# Designing a minibinder against HypA

The target was the hydrogenase maturation nickel metallochaperone HypA from Acidobacteriota.

Target sequence: MHELSIAVSIVDAVCEELQRRGDPRLIAVHLTMGALSGVVKESLLFAYDAACEGTPLAGTQLVIEETPGEEFLVTALEIEDERDAAD

Starting binder sequence: DETEFVDVEIRKNDDGTFPEEAELERSPNVRIGVRRLPDGLVEITLRVRNDNGVVARRRLIADARGRTLRIRIEIVDDGDDIRLLVRLTSLNQ

Computed backbone of the complex, before any changes:
């Protein structure tokens, strides 16, 4: 499994989702990664930063929650909320 | 200079859905909203205010596959800025 190819796929999917939601300002991508997924966390973090260069995701963070299983999925998008709540 | 931790757990209903809407006010300055979205998603909103009137807001759109979504928020307040550091854990319990 090649971490750069995985990172590019994540960035592409996230970019598409943000476009569907009106291009909000992304702070972080939250990822759940199982110990049995075959992916190396530090390699993926490095690849993520590289994959984000030249995209709207440059400067965003990949936040990884490790689990014992085989999971590998994006669990959340963290967005800077600039909506006025009027409080 | 000051750091505060807030921990919240949100459990799905018996039918596997998140509560349609919930709001938790941990203090006058810390408010957390949870709202069910279509397709098994949940929106989490965070609003934190400090004594200087600085407000930090975050919105998370989460696909929590487990029965319980655990949210840990680290609030780092230096008076002029508030940084929110969020960790999500999806639990099958």
């Amino acid at each position: 499994m090649h971490e750069l190819s995985i990172a590019v796929s994540i960035v592409d999917a996230v970019c598409e989702e943000l476009q569907r939601r009106g291009d909000p300002r992304l702070i972080a991508v939250h990822l759940t990664m199982g110990a049995l997924s075959g992916v190396v966390k530090e390699s993926l973090l490095f690849a993520y930063d590289a994959a984000c260069e030249g995209t709207p995701l440059a400067g965003t963070q990949l936040v990884i929650e490790e689990t014992p299983g085989e999971e590998f999925l994006v669990t959340a998008l963290e967005i800077e909320d600039e909506r006025d709540a009027a409080d | 200079d000051e750091t505060e931790f807030v921990d919240v757990e949100i459990r799905k209903n018996d039918d596997g859905t998140f509560p349609e809407e919930a709001e938790l006010e941990r203090s006058p300055n810390v408010r957390i909203g949870v709202r069910r979205l279509p397709d098994g998603l949940v929106e989490i909103t965070l609003r934190v205010r400090n004594d200087n009137g600085v407000v930090a807001r975050r919105r998370l759109i989460a696909d929590a596959r487990g029965r319980t979504l655990r949210i840990r928020i680290e609030i780092v307040d230096d008076g002029d800025d508030i940084r929110l550091l969020v960790r999500l854990t999806s639990l099958n319990q």

Every structure and outcome described here was predicted by computation, and none was measured.

1. The first variant carried the binder mutations R58V/I61T/L88I, and the predicted effect was strongly negative. In the parent (the best design so far, here the starting binder), R58 lay against target I27 and formed a salt bridge with target E78. Binder I61 made a backbone hydrogen bond to target L77, while L88 only grazed the target. The variant could not be placed reliably. Valine cannot form a salt bridge, but any of the mutations could have contributed.

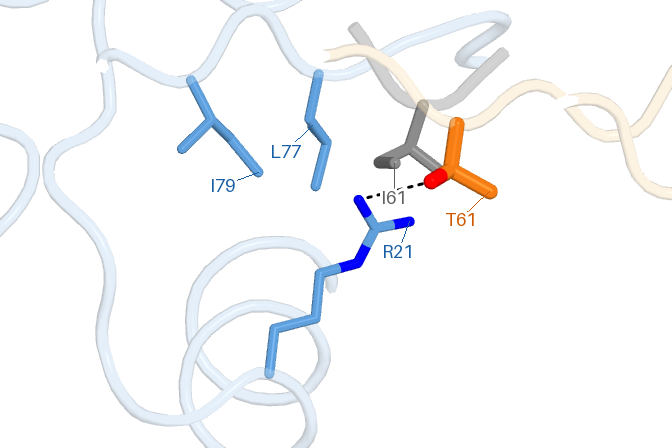
I61T near target R21, L77 and I79, with the old side chain gray, the new one orange and target residues blue. Throughout, dashed lines are the polar contacts of just the one model drawn; the text goes by what most predictions agree on, which may be fewer bonds.

2. L84N had a negative predicted effect. Both side chains only brushed target E78, though binder L60 lost its contact with target H30. A polar residue in place of leucine may have unsettled the packing around this binder strand.

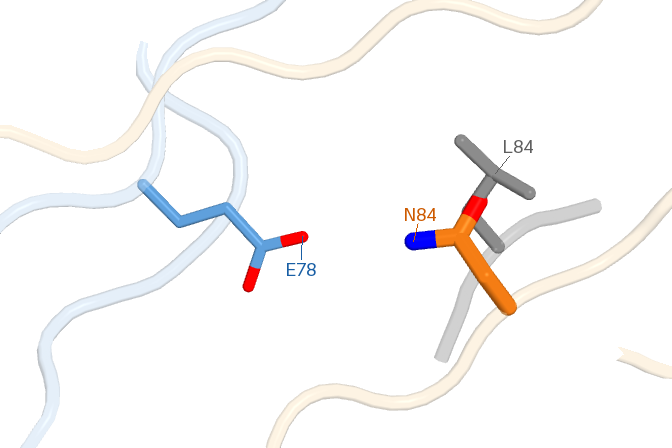
L84N beside target E78.

3. For D63E, the predicted effect was neutral, and the parent was retained. This loop residue kept its hydrogen bond to target T75, which ran between backbones and so needed no particular side chain. Nearby contacts shifted without net benefit.

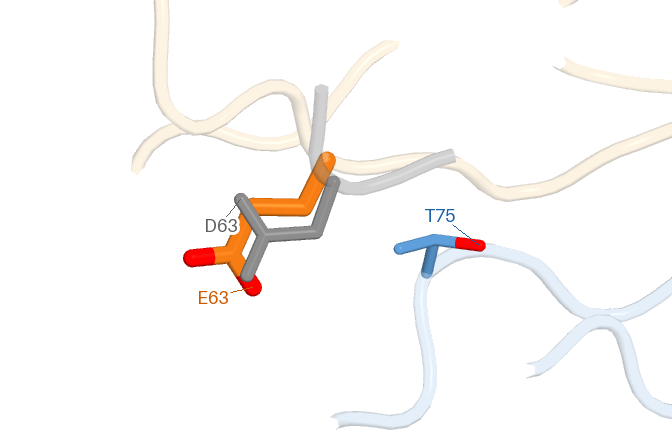
D63E beside target T75.

4. L41Y/R47F/L84D gave a strongly negative predicted effect. In the parent, L41 and L84 only skimmed target R21 and E78, respectively, and R47 rested against target D87. No dependable complex emerged. Removing a positive charge beside an acid, or again making position 84 polar, might have been responsible.

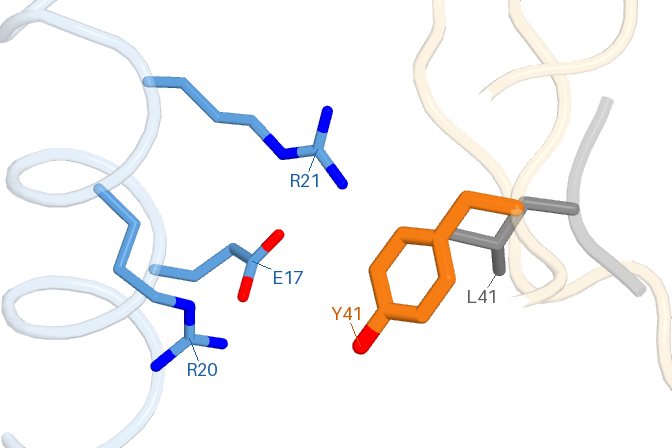
L41Y near target E17, R20 and R21.

5. With R58E/L60D/I61F, the predicted effect was strongly negative, and the binder's placement became uncertain. The parent's R58 and L60 both touched target E78, with L60 also reaching target H30. Putting acids at both positions would be expected to repel that glutamate, although the bulkier F61 could also have interfered.

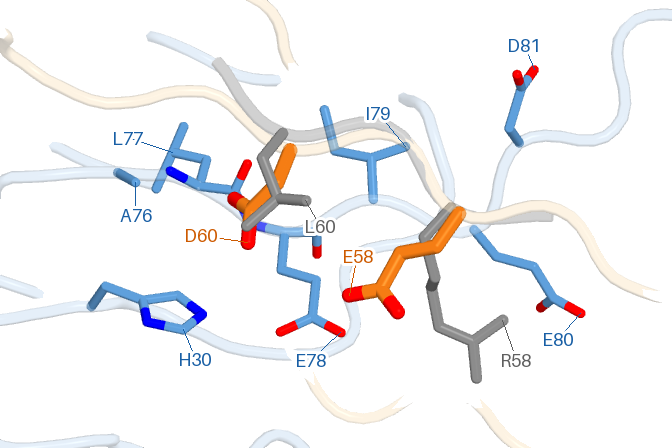
R58E/L60D overlaid on the parent's pose, near target H30, L77, E78 and I79.

6. R57K/R87Y was neutral in its predicted effect and was not kept. Lysine preserved the charge at binder position 57 and still lay against target D81. Tyrosine gave up the salt bridge from binder R87 to target E65, suggesting that this pairing was dispensable.

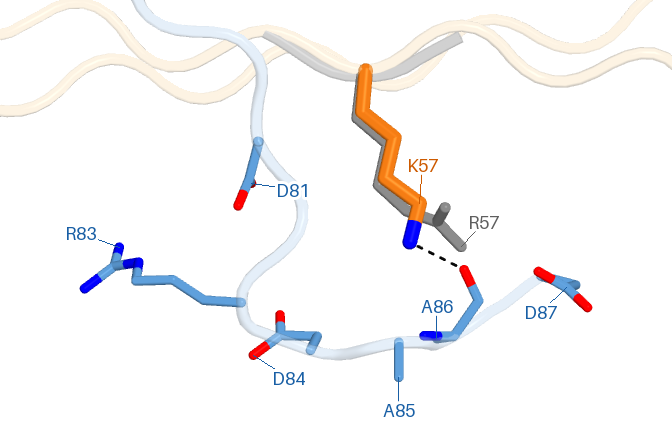
R57K near target D81, R83, D84 and D87.

7. The predicted effect of R58L/R59A/R87N was strongly negative. In the parent, R59 touched target D81 and made a backbone hydrogen bond to target I79, right beside the R58 salt bridge. The variant had no trustworthy binding mode. Since variant 6 tolerated losing R87, the changes at 58 and 59 were the likelier causes.

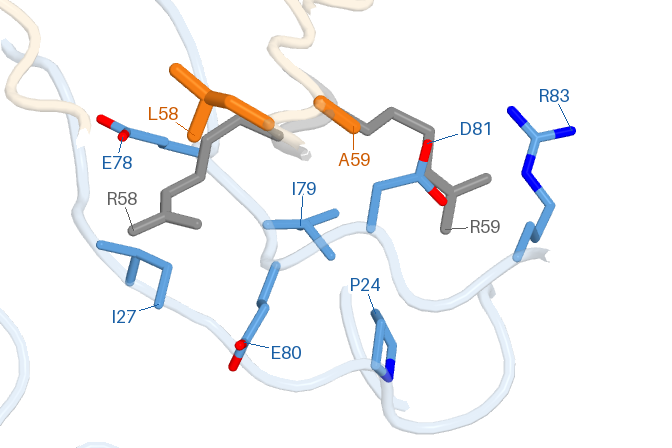
R58L/R59A overlaid on the parent's pose, near target I27, E78, I79 and D81.

8. T45D/R58M/R59L also had a strongly negative predicted effect, leaving the complex poorly defined. Methionine and leucine offered nonpolar bulk but no charge to complement target E78 and D81. Binder T45 had lightly touched target D81, so aspartate there may have added repulsion.

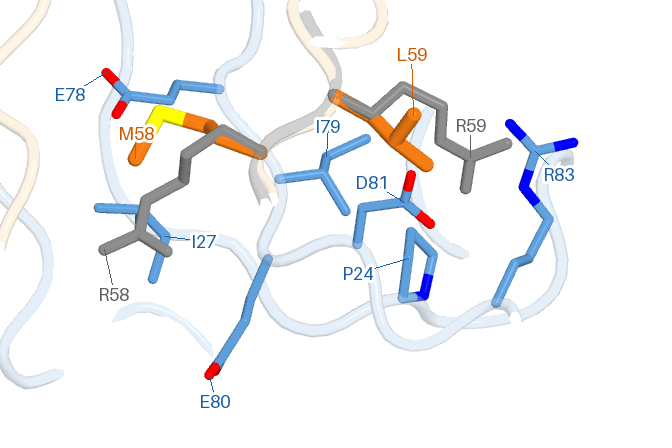
R58M/R59L overlaid on the parent's pose, near target I27, E78, I79 and D81.

9. I73V had a positive predicted effect, and the variant became the parent. Neither side chain made a lasting contact with the target, but binder I61 now rested against target R21. The smaller residue may have adjusted the binder's own packing, though the contacts did not establish a cause.

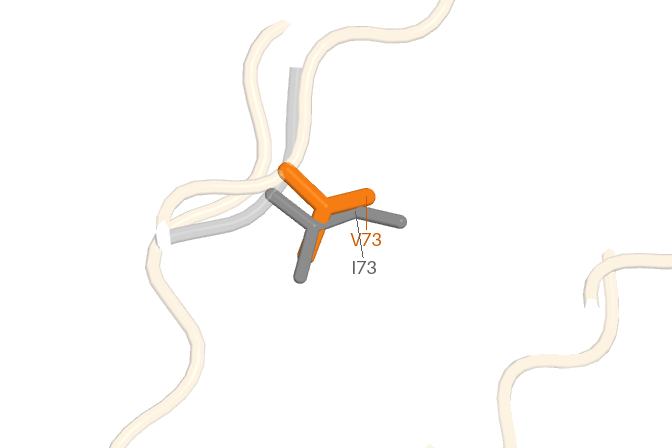
I73V, with no target residue close enough to be drawn.

10. For R31M/R57E, the predicted effect was negative. Binder R31 had no persistent target contact in this parent, and neither did methionine. At 57, an arginine that skirted the target's acidic tail became a glutamate close to target D81, a plausible source of repulsion. Binder R65 and T89 also lost their contacts with target L73 and E65, respectively.

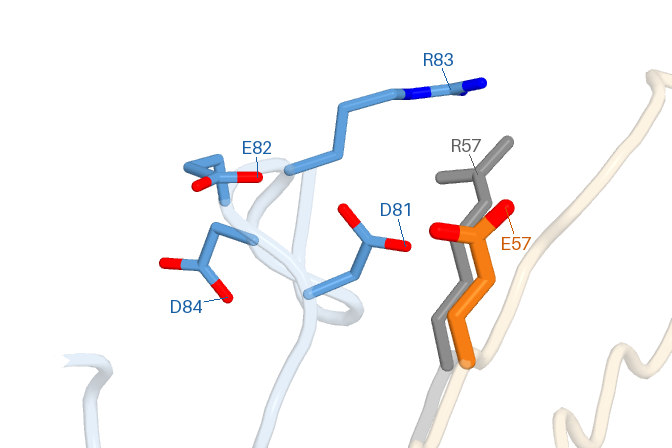
R57E near target D81, E82, R83 and D84.

11. A62V/D63F/V86I produced a positive predicted effect and was carried forward. Binder position 62 still touched target A76, and position 86 still touched target H30 and E78. F63 kept the backbone hydrogen bond to target T75 and spread across target E17 and V74 through L77. Covering this partly nonpolar patch with a ring was a plausible benefit, but the mutations were made together.

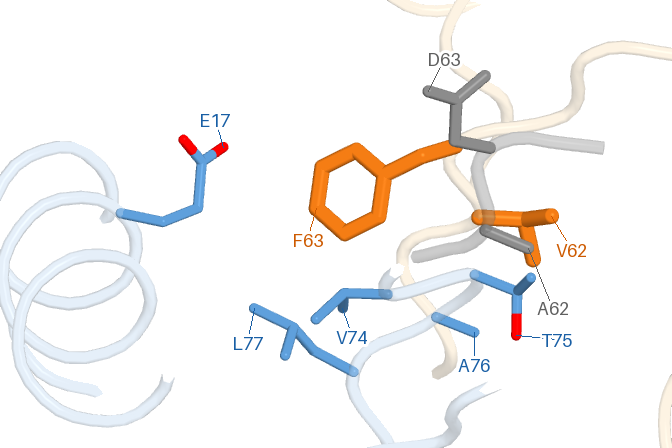
A62V/D63F near target E17, V74, T75, A76 and L77.

12. R58F/I61L was strongly negative in its predicted effect, with no reliable arrangement of the two chains. Phenylalanine could not replace the R58 salt bridge to target E78, and leucine altered the shape of a side chain that had met target R21. Every replacement of R58 so far had accompanied an uncertain complex, although always alongside other mutations.

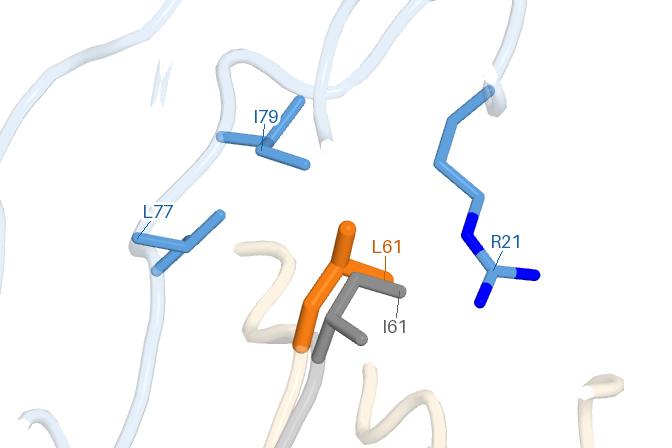
I61L near target R21, L77 and I79.

13. The predicted effect of V34A/L46I was positive, making this the new parent. Neither position touched the target consistently, before or after. Elsewhere, binder D39 gained a salt bridge with target R21, while binder R57 lost one with target D87. The benefit was presumably indirect, perhaps through a shift in the binder's strands.

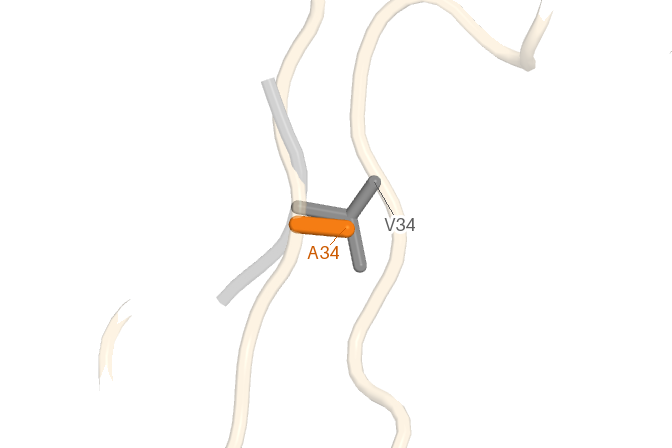
V34A, with no target residue close enough to be drawn.

14. E74R had a neutral predicted effect, so the parent stayed. Neither residue engaged the target, which probably explained why reversing the charge on this binder strand mattered so little.

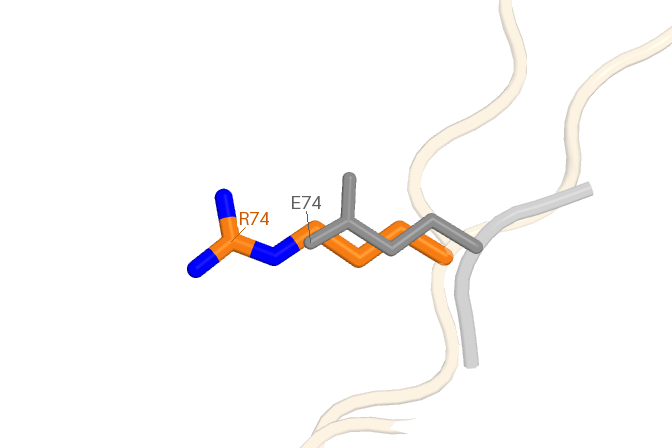
E74R, with no target residue close enough to be drawn.

15. With F63M, the predicted effect was again neutral, and phenylalanine was retained. Methionine covered less of the target but still reached its E17 and L77 and kept the backbone bond to its T75. An aromatic ring therefore seemed unnecessary.

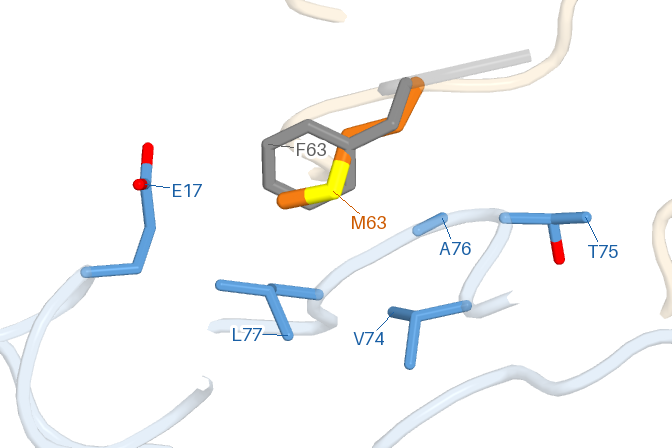
F63M near target E17, V74, T75, A76 and L77.

16. I86V, a return to the starting residue, was neutral in its predicted effect and was not adopted. Valine contacted target H30 and E78 just as isoleucine had. This suggested that the gain in variant 11 owed more to A62V, D63F or both.

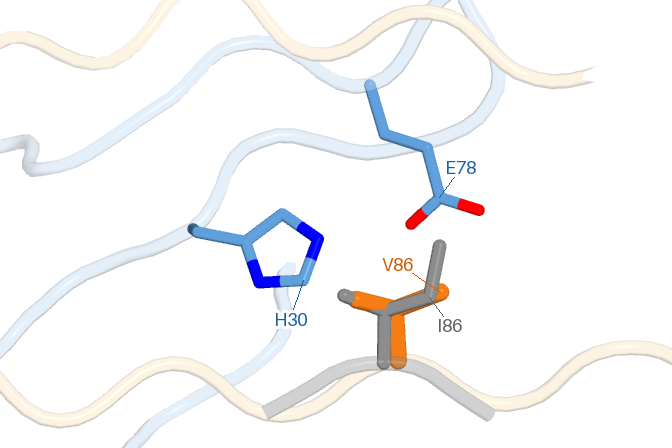
I86V beside target H30 and E78.

17. L60I/F63L/A64I had a strongly negative predicted effect. Binder I60 still met target E78, I64 still met target T75, and L63 kept the phenylalanine's contacts except for target V74. Farther away, the salt bridge from binder E43 to target R83 disappeared, as did the contact between binder L88 and target A76. These changes did not clearly explain so large a decline.

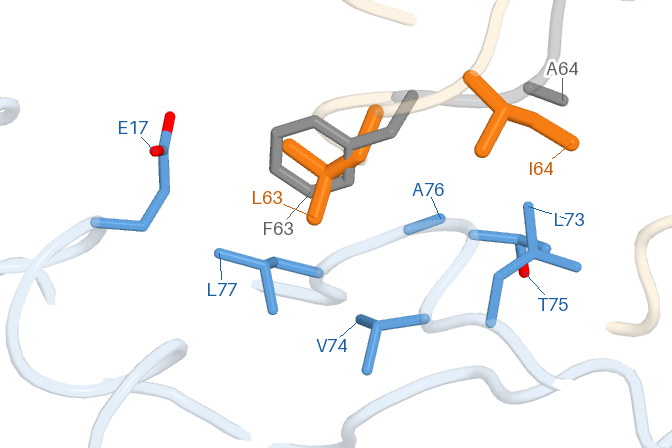
F63L/A64I near target E17, V74, T75, A76 and L77.

18. For R59H/I61V, the predicted effect was negative. The backbone hydrogen bonds to target I79 and L77 survived, and V61 touched target R21. However, H59 no longer reached target D81, and binder E43 lost its salt bridge to target R83. The shorter, mostly uncharged histidine may have held the target's tail less well, though it was not tested alone.

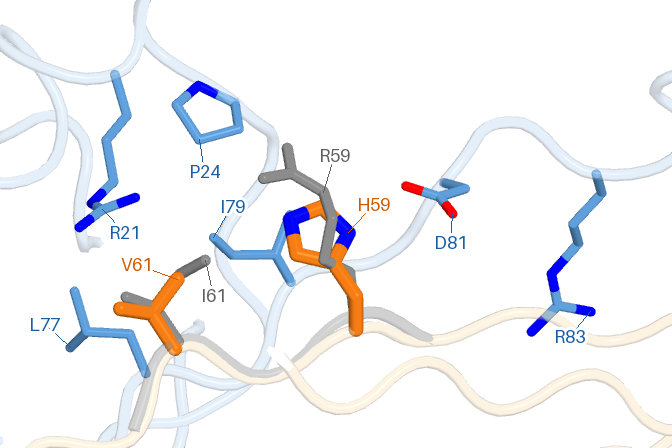
R59H/I61V near target R21, L77, I79 and D81.

19. R47Q/L60F/I86K gave a strongly negative predicted effect. In the parent, R47 formed salt bridges with target D81 and D87 and a hydrogen bond to the backbone of target R83, all of which glutamine lost. F60 added contact with target H30, but K86 left target E78 and only grazed target H30. Both the lost grip on the tail and a charge at a formerly nonpolar site could have contributed.

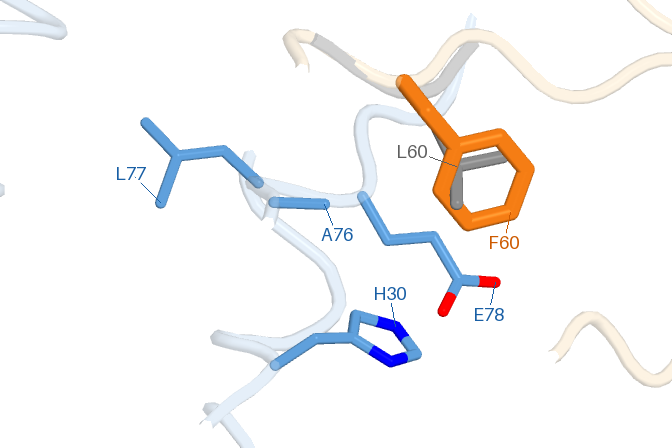
L60F near target H30, A76, L77 and E78.

The best design overall was variant 13, which carried V34A/L46I/A62V/D63F/I73V/V86I. It was predicted to be far better than the starting binder, with a confidently modelled interface.

Final binder sequence: DETEFVDVEIRKNDDGTFPEEAELERSPNVRIGARRLPDGLVEITIRVRNDNGVVARRRLIVFARGRTLRIRVEIVDDGDDIRLLIRLTSLNQ

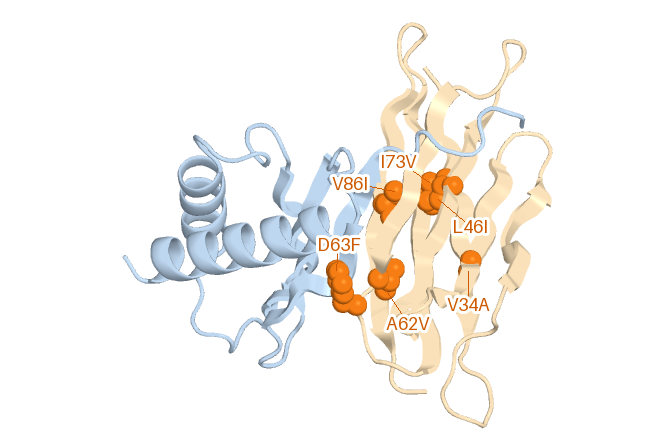
The final complex, with the target pale blue, the binder pale orange and side chains that differ from the start as orange spheres.

The predictions favored a binder that paired with the target's T75 to D81 stretch through backbone hydrogen bonds from positions 57, 59, 61 and 63. Along it, the best design kept R58 against target I27 and E78, R59 against target I79 and D81, and nonpolar L60 and I61. Binder R47 and a positive residue at 57 suited the acidic tail, while binder D39 and E43 complemented target R21 and R83. Phenylalanine or methionine served at binder position 63, and isoleucine or valine at 86, with L88 nearby against target H30. Conservative changes away from the interface also helped.

The predictions disfavored replacing binder R58, R59 or R47, placing acids opposite target E78 or D81, and putting polar residues at binder positions 84 or 86. Of these, only L84N was tested alone, so the other cautions remained inferences from combined mutations.